A methionine sits in a loop of the target, a BTB domain-containing protein from Amniota, beside a helix bearing phenylalanine, leucine and isoleucine. Charged and polar residues lie farther along the site.

Target sequence: MAASGAEKSSKKKTEKKLAAREEAKLLAGFMGVMNNIRKEKTLCDVIFMVQERKIPAHRVVLAAASHFFNLIFTTNMFESKSFEVELKDAEPDIIEQLVEFAYTPRISVNSDNVQSLLDAAKQYQIEPVKKMCVDFLKEQVDASNCLGTSESEEVGLKLNIQKMKIMASGPITS

The starting design is an 82-residue minibinder with two helices: NIIMELIKAIEEEIEEVKKRLRRTREMMEQVKEKLEESEDEVNREKLEELLRILEKNEEEKEEEIEELKEIIKILRRIYRKQ

Modelled complex:
């Protein structure tokens, strides 16, 4: 009974933090089970057709991760007689990484994939991946000691500059 | 020539972005056709939002093409000075 008002307030903040941690662990566990179900290719109600690769998944998980797919699936833009959804001009490895992200929220951003991931994240409205790609690109600019950064529209310009830097540093054969 | 090879690579990138832009425009037309058929107000609101997303994607691709063209102009200017 000796707890002061400041101690009681601090104890409540600590208890709220612990409860939030346990809730996060439960949610991660649910998503882990859903990801295992995806990898077993069971209960899937969509198959992305990306070039020659088939990527099965669950519409509700994709809709939760992507506002674009939320709208696509809830307005029935694709034919409902088939689970198949063709993603023209999409890169199979990029789509697989985004699908994995939807279930795990884990994705590795690197210099080889950052532009493709950013393009896809903008197209499919996956804001966390878009932010991760922007943060990665900002870190690259800071490391090169270039000019400061600006708003998200400048990210598109910096992507093009990054492409030119990569092309310029690669061998230009005769 | 290194500059001419860079210009060629950028021109190929422009063609790839144009291809993706055509796909975006095709989907925009599909959404517009769905809007003409739909009478449900909730469904229409979702289709309108989808169209706005596609319009933004279209604008971003158009801007990318113009940015690449500006880089080509700079490279051609440099080449002429050699």
């Amino acid at each position: 009974m000796a707890a002061s008002g400041a101690e009681k307030s601090s104890k409540k903040k600590t208890e709220k933090k612990l409860a939030a941690r346990e809730e996060a662990k439960l949610l991660a566990g649910f998503m882990g089970v859903m990801n295992n179900i995806r990898k077993e290719k069971t209960l899937c109600d969509v198959i992305f057709m990306v070039q020659e690769r088939k990527i099965p998944a669950h519409r509700v998980v994709l809709a939760a991760a992507s506002h674009f797919f939320n709208l696509i699936f809830t307005t029935n833009m694709f034919e409902s007689k088939s689970f198949e959804v063709e993603l023209k001009d999409a890169e199979p490895d990029i789509i697989e990484q985004l699908v994995e992200f939807a279930y795990t929220p884990r994705i590795s951003v690197n210099s080889d994939n950052v532009q493709s991931l950013l393009d896809a994240a903008k197209q499919y409205q996956i804001e966390p991946v878009k932010k991760m790609c922007v943060d990665f690109l900002k870190e690259q600019v800071d490391a090169s000691n270039c000019l400061g950064t600006s708003e998200s529209e400048e990210v598109g310009l910096k992507l093009n500059i990054q492409k030119m830097k990569i092309m310029a540093s690669g061998p230009i054969t005769s | 020539n290194i500059i001419m090879e860079l210009i060629k690579a950028i021109e190929e990138e422009i063609e790839e972005v144009k291809k993706r832009l055509r796909r975006t425009r095709e989907m925009m037309e599909q959404v517009k056709e769905k809007l003409e058929e739909s009478e449900d107000e909730v469904n229409r609101e979702k289709l309108e939002e989808l169209l706005r997303i596609l319009e933004k994607n279209e604008e971003e691709k158009e801007e990318e093409i113009e940015e690449l063209k500006e880089i080509i102009k700079i490279l051609r200017r440099i080449y002429r000075k050699q």

Every structure and every effect on binding here is a computational judgement, not a measurement. Each candidate adds binder mutations to the incumbent, the best design so far.

## Candidate 1

Q: Is Ile2→Ala + Ile53→Trp predicted to give a stronger binder, a weaker binder, or no change?

A: A much weaker predicted binder. Ile53 rests against target Gln125. Tryptophan keeps that contact and reaches target Phe68 and the Gln123 backbone, but binder Asn57 and Lys61 lose their hydrogen bonds to Gln123. The large ring may displace useful polar contacts, although Ala2 also gives up a faint contact with target Ile172.

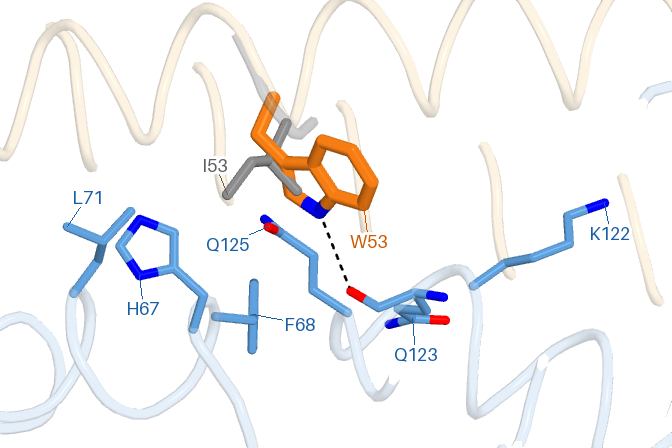
Ile53→Trp near target Phe68, Gln123 and Gln125, with the old side chain gray, the new one orange and target residues blue. The close-ups each come from a single predicted structure, whose polar contacts are dashed; the text goes by what most predictions agree on, which may be fewer bonds.

## Candidate 2

Q: Compared with the incumbent, does Asn57→Met + Glu64→Arg improve binding?

A: No, predicted binding is on a par. Met57 lies against target Gln123 instead of hydrogen-bonding to its backbone, and binder Lys61 loses its bond there as the pose shifts. Arg64 removes a negative charge near target Asp119, which may offset those losses.

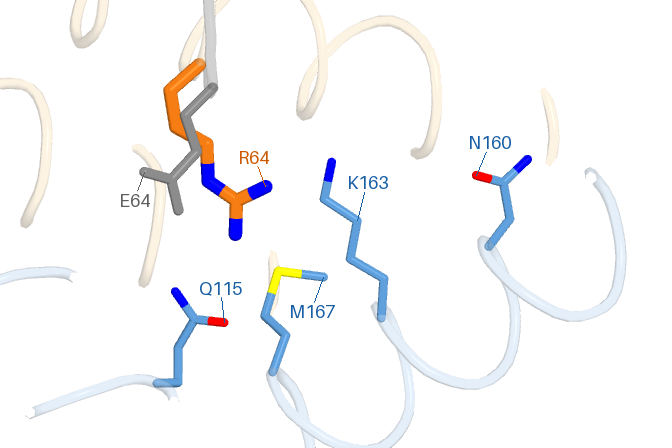
Glu64→Arg, with target Gln115, Asn160, Lys163 and Met167.

## Candidate 3

Q: Is Met27→Tyr + Lys34→Arg + Asn57→Ala + Glu67→Leu a gain-of-affinity combination?

A: No, it reduces predicted affinity. Met27 nestles against target Phe68, Ile72 and Phe78, whereas tyrosine keeps only Phe78. Ala57 loses the bond to target Gln123. Arg34 bonds to the target backbone from Thr75 to Met77, and Leu67 meets target Ala168, but these gains apparently fall short.

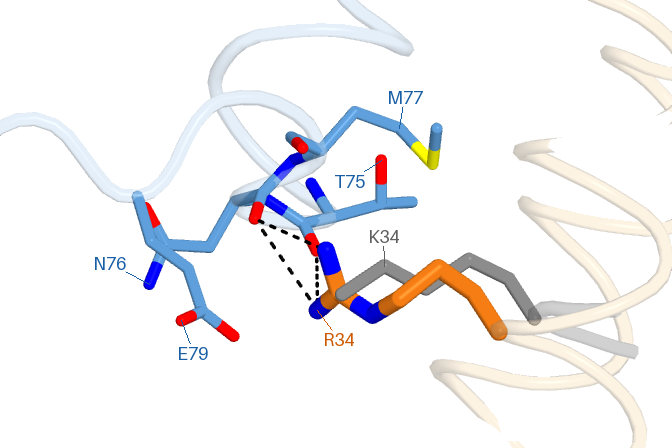
Lys34→Arg beside target Thr75, Asn76 and Met77.

## Candidate 4

Q: Might Ile2→Arg + Leu50→Lys be expected to bind more poorly?

A: Yes, far poorer binding is expected. Leu50 sits among target Phe68, Leu71, Ile72 and Met77, while Ile2 only grazes target Ile172. The variant cannot be placed reliably, so its contacts are unknown. The cost of burying a charged lysine in that oily patch is the likeliest explanation.

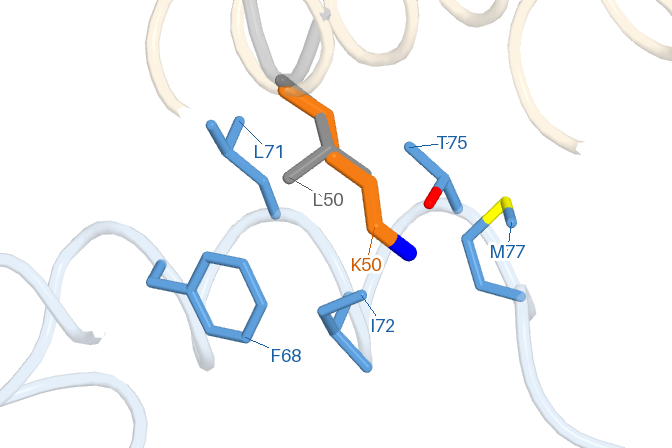
Leu50→Lys laid onto the incumbent's pose, among target Phe68, Leu71, Ile72 and Met77.

## Candidate 5

Q: How does Glu5→His + Met27→Val + Ile53→Ser + Glu64→Gln alter recognition of the target?

A: Predicted recognition worsens greatly. The short Val27 loses methionine's hold on target Phe68, Ile72 and Phe78, and Ser53 trades packing on target Gln125 for a hydrogen bond. His5 still meets target Ile172, and Gln64 removes a repulsion with target Asp119. Lost hydrophobic contact plausibly dominates.

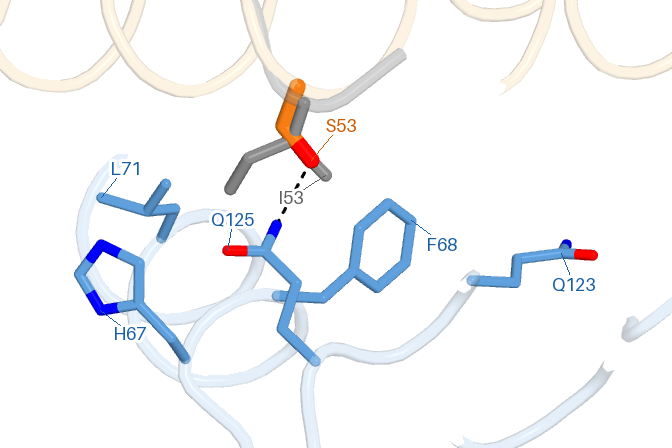
Ile53→Ser near target Phe68, Gln123 and Gln125.

## Candidate 6

Q: Where does Val31→Leu + Lys46→Ile belong: stronger binder, weaker binder, or no change?

A: Weaker, by prediction. Position 31 moves from target Met77 to Phe78. Ile46 keeps lysine's packing against target Leu71, Thr74 and Thr75 but lacks its hydrogen bond to Thr74. The binder also resettles, breaking the salt bridge from its Arg23 to target Asp89. Either mutation could be responsible.

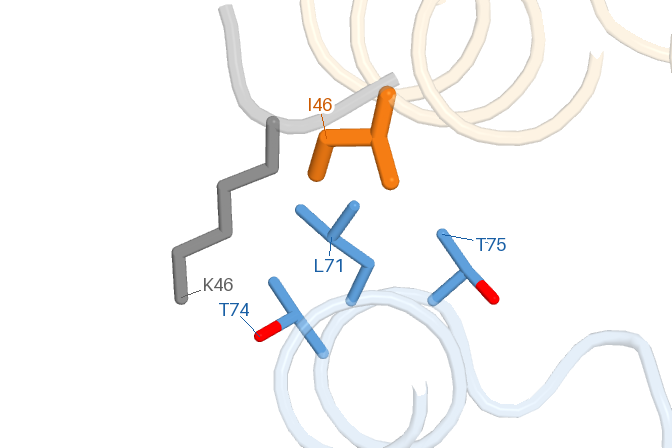
Lys46→Ile beside target Leu71, Thr74 and Thr75.

## Candidate 7

Q: Does the Gln30→Glu + Val31→Ala version bind better than the incumbent?

A: No, modelled binding is about level. Gln30 only skims target Met77, while glutamate lies against Met77 and Phe78 and bonds to the latter's backbone. Ala31 still reaches Met77, but binder Met27 loses target Phe68, so gain and loss may cancel.

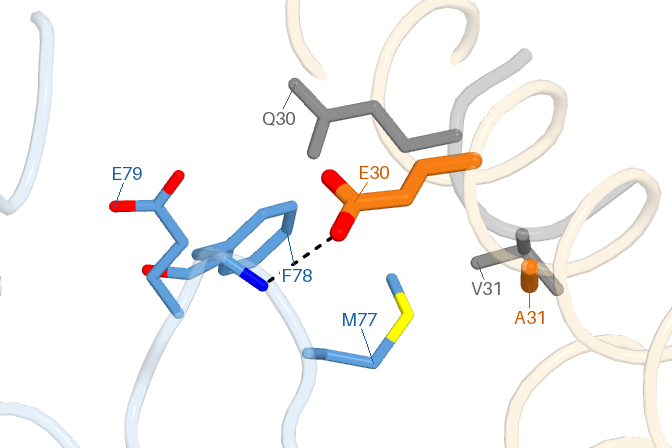
Gln30→Glu + Val31→Ala beside target Met77, Phe78 and Glu79.

## Candidate 8

Q: Does Lys46→Asn + Leu68→Ser bring a gain in affinity?

A: No, computed affinity is essentially unchanged. Asn46 retains target Leu71 but gives up Thr74 and Thr75, and binder position 68 has no lasting contact either way. Lysine's hydrogen bond thus looks dispensable, and its loss alone is unlikely to explain candidate 6.

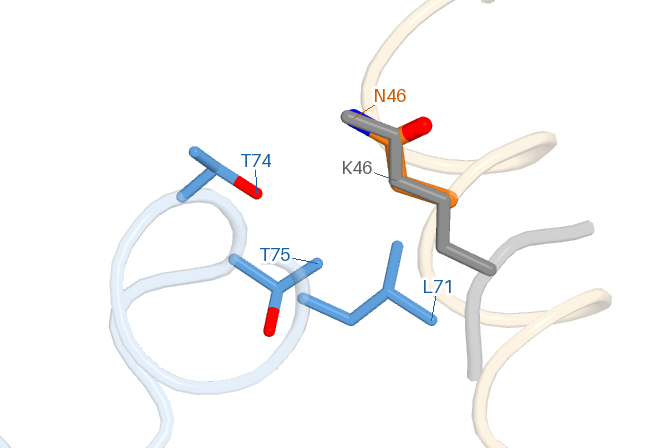
Lys46→Asn, with target Leu71, Thr74 and Thr75.

## Candidate 9

Q: Should we expect poorer binding from Ile10→Ala + Asn43→Lys + Glu60→Asn + Glu67→Ala?

A: No, predicted binding is similar. Lys43 firms up a faint contact with target Thr75, while Asn60 lets go of target Lys122. Binder positions 10 and 67 have little or no contact before or after, which may be why they accept alanine.

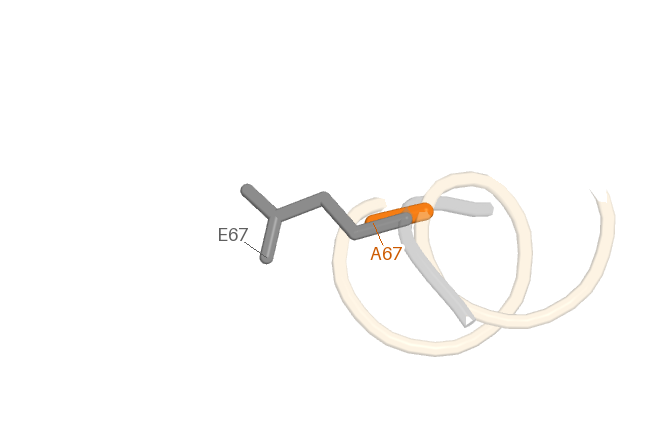
Glu67→Ala, with the old binder laid onto the new pose and no target residue close enough to draw.

## Candidate 10

Q: What does Arg23→Ser + Glu64→Gln do to recognition?

A: Predicted recognition improves, and this candidate replaces the starting design as incumbent. Arg23 forms a salt bridge with target Asp89 but crowds the positive Lys88 next to it. Serine hydrogen-bonds to Asp89, and binder Glu26 now pairs with Lys88. Gln64 removes a negative charge near target Asp119.

Relief of repulsion is a reasonable reading. Candidates 2 and 5 also remove the charge at binder position 64 without a net gain, so that step does not guarantee improvement.

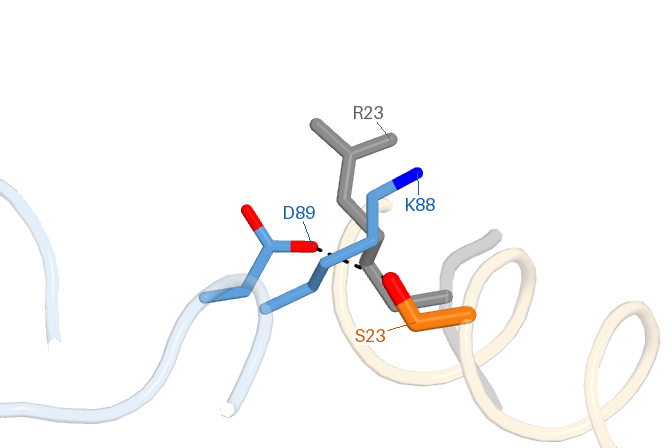
Arg23→Ser beside target Lys88 and Asp89.

## Candidate 11

Q: Does Glu13→Asp + Met27→Phe sort as stronger, weaker, or unchanged?

A: Predicted binding is about unchanged. In an altered pose, position 13 exchanges repulsion from target Asp119 for a salt bridge with target Lys165. Phe27 leaves target Phe68 but covers Ile72, Met77 and Phe78. Unlike the earlier tyrosine and valine, it keeps broad contact with this patch, perhaps explaining the tolerance.

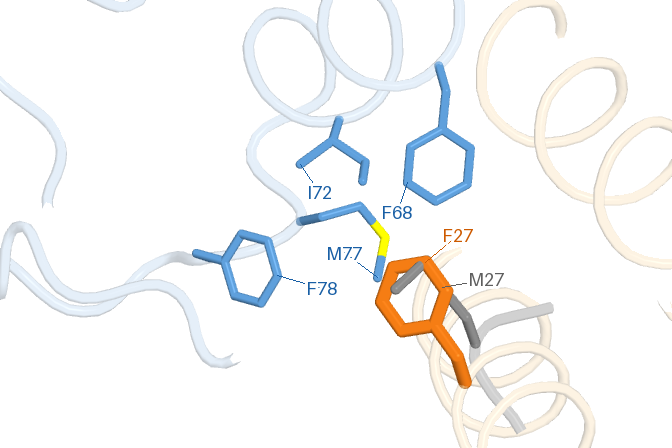
Met27→Phe among target Phe68, Ile72, Met77 and Phe78.

## Candidate 12

Q: Set against the incumbent, has Glu16→Lys + Val17→Tyr + Glu70→Gln + Ile78→Leu improved binding?

A: Yes, predicted binding improves, and all four mutations join the incumbent. Val17 has no stable contact, but the longer tyrosine leans on target Asp119 and hydrogen-bonds to it. As the pose adjusts, binder Arg20 gains a salt bridge to the same aspartate. Lys16 brushes target Glu91, while Gln70 and Leu78 make no lasting contact. The bonds around Asp119 probably matter most, though no mutation is tested alone.

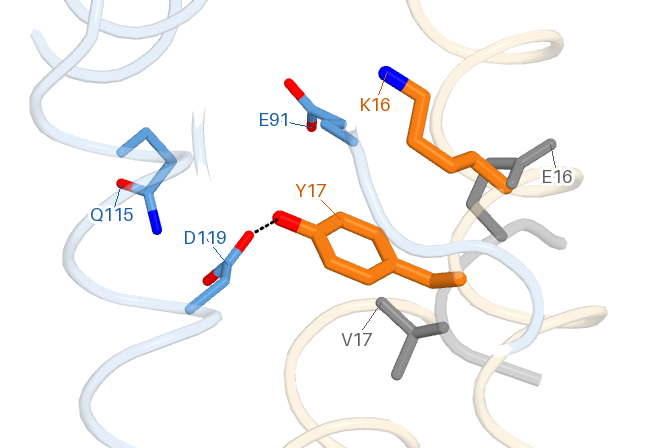
Val17→Tyr + Glu16→Lys near target Glu91, Gln115 and Asp119.

## Candidate 13

Q: Is Glu60→Asn + Ile74→Gln an affinity-raising pair?

A: No, predicted affinity stays about the same. Position 60 grazes target Lys122 with either side chain, and binder position 74 remains off the interface. Binder Asn57 adds packing against target Gln123, without evident benefit.

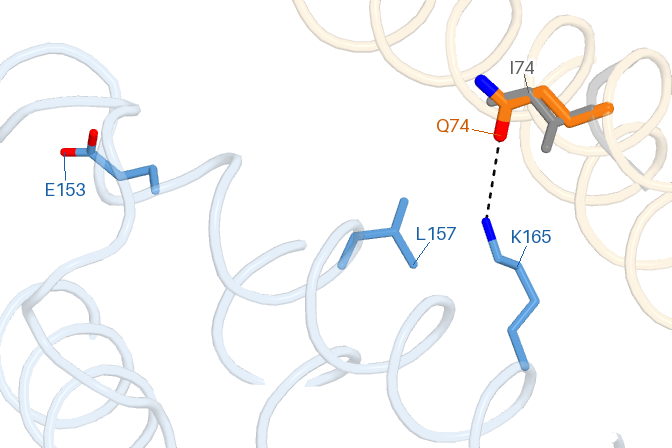
Ile74→Gln, with target Glu153, Leu157 and Lys165.

## Candidate 14

Q: Might Glu13→Gln + Arg20→Glu + Glu60→Val + Ile71→Leu bind less well?

A: Yes, poorer binding is expected. Arg20 bridges target Glu91 and Asp119 and bonds to the Asp89 backbone. Glutamate loses these bonds and brings a negative charge to an acidic cluster, the probable cause. Binder Lys61 also loses its bond to target Gln123, and position 71 moves from target Met164 to Leu159 and Gln162. Contacts at positions 13 and 60 hardly change.

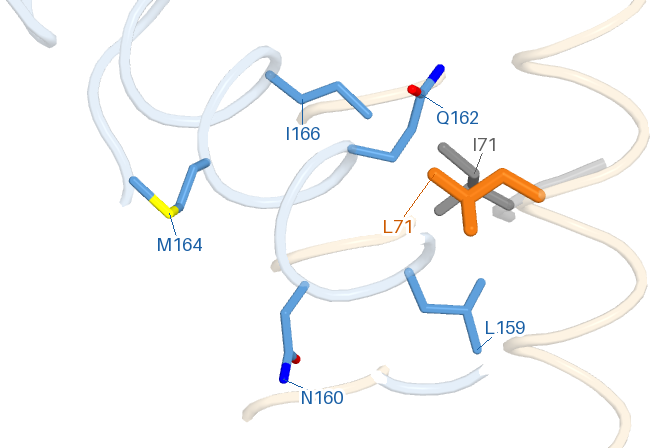
Ile71→Leu near target Leu159, Gln162 and Met164.

## Candidate 15

Q: How is recognition affected by Lys19→Glu + Glu67→Arg + Leu68→Val + Arg77→Leu?

A: Modelled recognition worsens. Lys19 rests on target Asp89, whereas glutamate does not, and binder Ser23 loses its bond there too. Repulsion between the two acids could explain this. Arg67 gains target Gly170, Val68 skims target Ala168, and Leu77 stays unengaged.

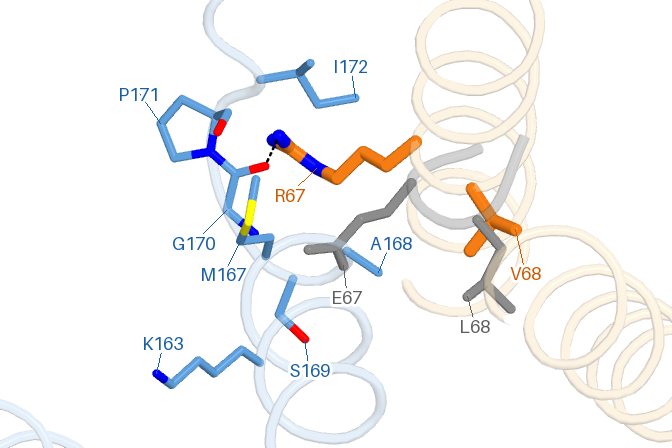
Glu67→Arg + Leu68→Val near target Ala168, Ser169 and Gly170.

## Candidate 16

Q: Which bin fits Tyr17→Thr + Lys19→Arg + Arg20→Lys + Ser23→Arg: stronger, weaker, or no change?

A: Weaker predicted binding. Thr17 loses target Asp119, and Lys20 keeps none of arginine's bonds despite sharing its charge. Arg23 again crowds target Lys88, which parts from binder Glu26. Arg19 and Arg23 both form salt bridges with target Asp89, but apparently cannot make up the difference.

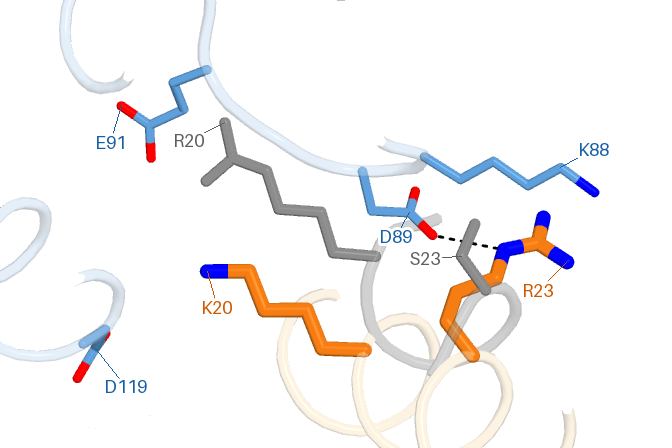
Arg20→Lys + Ser23→Arg, with target Lys88, Asp89, Glu91 and Asp119.

## Candidate 17

Q: Does Lys19→Arg + Lys61→Trp improve on the incumbent's binding?

A: No, the two are predicted to be comparable. Arg19 turns simple contact with target Asp89 into a salt bridge, while binder Arg20 loses its backbone bond there. Trp61 replaces a hydrogen bond to target Gln123 with packing against Gln123 and Asp119. These look like even trades.

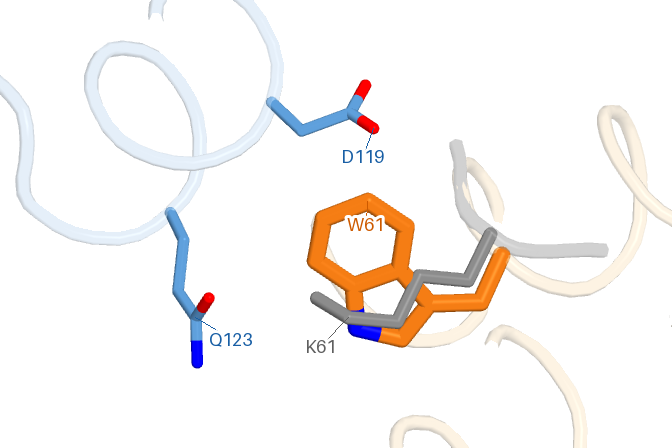
Lys61→Trp beside target Asp119 and Gln123.

## Candidate 18

Q: Does affinity rise with Glu13→Lys + Arg20→Met + Gln30→Ile + Ile74→Val?

A: No, predicted affinity falls. Met20 is long but uncharged, and loses the salt bridges to target Glu91 and Asp119. Binder Lys61 loses its bond to target Gln123 as well. Ile30 settles against target Met77, while Lys13 and Val74 add little contact. Every candidate that replaces Arg20 fares worse, suggesting that arginine's broad, charged tip matters, although other mutations always accompany the change.

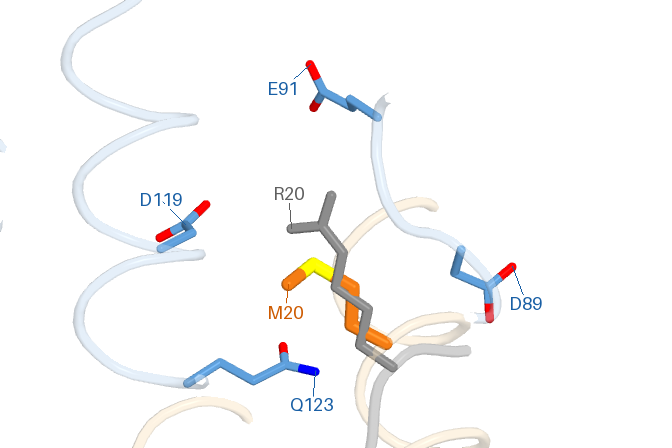
Arg20→Met near target Asp89, Glu91, Asp119 and Gln123.

## What the predictions favor

The best design is candidate 12, predicted to bind far better than the start. It carries Glu16→Lys + Val17→Tyr + Arg23→Ser + Glu64→Gln + Glu70→Gln + Ile78→Leu.

Final sequence: NIIMELIKAIEEEIEKYKKRLRSTREMMEQVKEKLEESEDEVNREKLEELLRILEKNEEEKEEQIEELKQIIKILRRLYRKQ

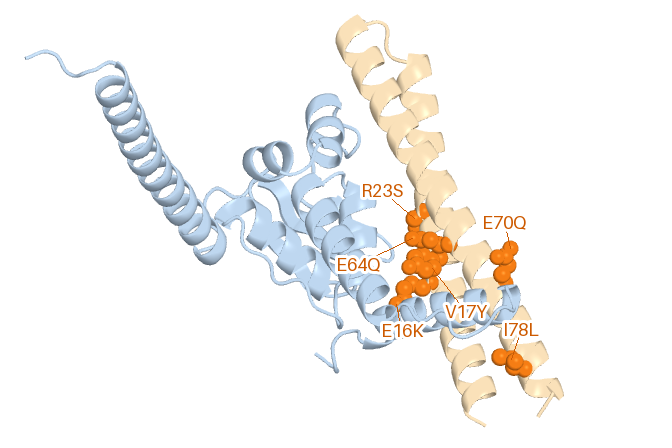
The final complex, with the target pale blue, the binder pale orange and side chains that differ from the start as orange spheres.

Against the target's oily patch of Phe68, Leu71, Ile72, Met77 and Phe78, the predictions favor leucine at binder position 50, methionine or phenylalanine at 27, and a small valine or alanine at 31. Nearby, they favor keeping binder Ile53 against target Gln125.

Against target Asp89, Glu91 and Asp119, they favor tyrosine at binder position 17, lysine or arginine at 19, and specifically arginine at 20. A small hydrogen-bonding serine at 23 appears to leave target Lys88 free for binder Glu26, and neutral glutamine at 64 avoids repelling Asp119. Binder positions 46, 60 and 61 are more forgiving.

Since the mutations come in groups, the cautions are inferences. The predictions argue against a charge at binder position 50, a short side chain at 27, a very bulky or small polar one at 53, acids at 19 or 20, and a positive charge crowding target Lys88.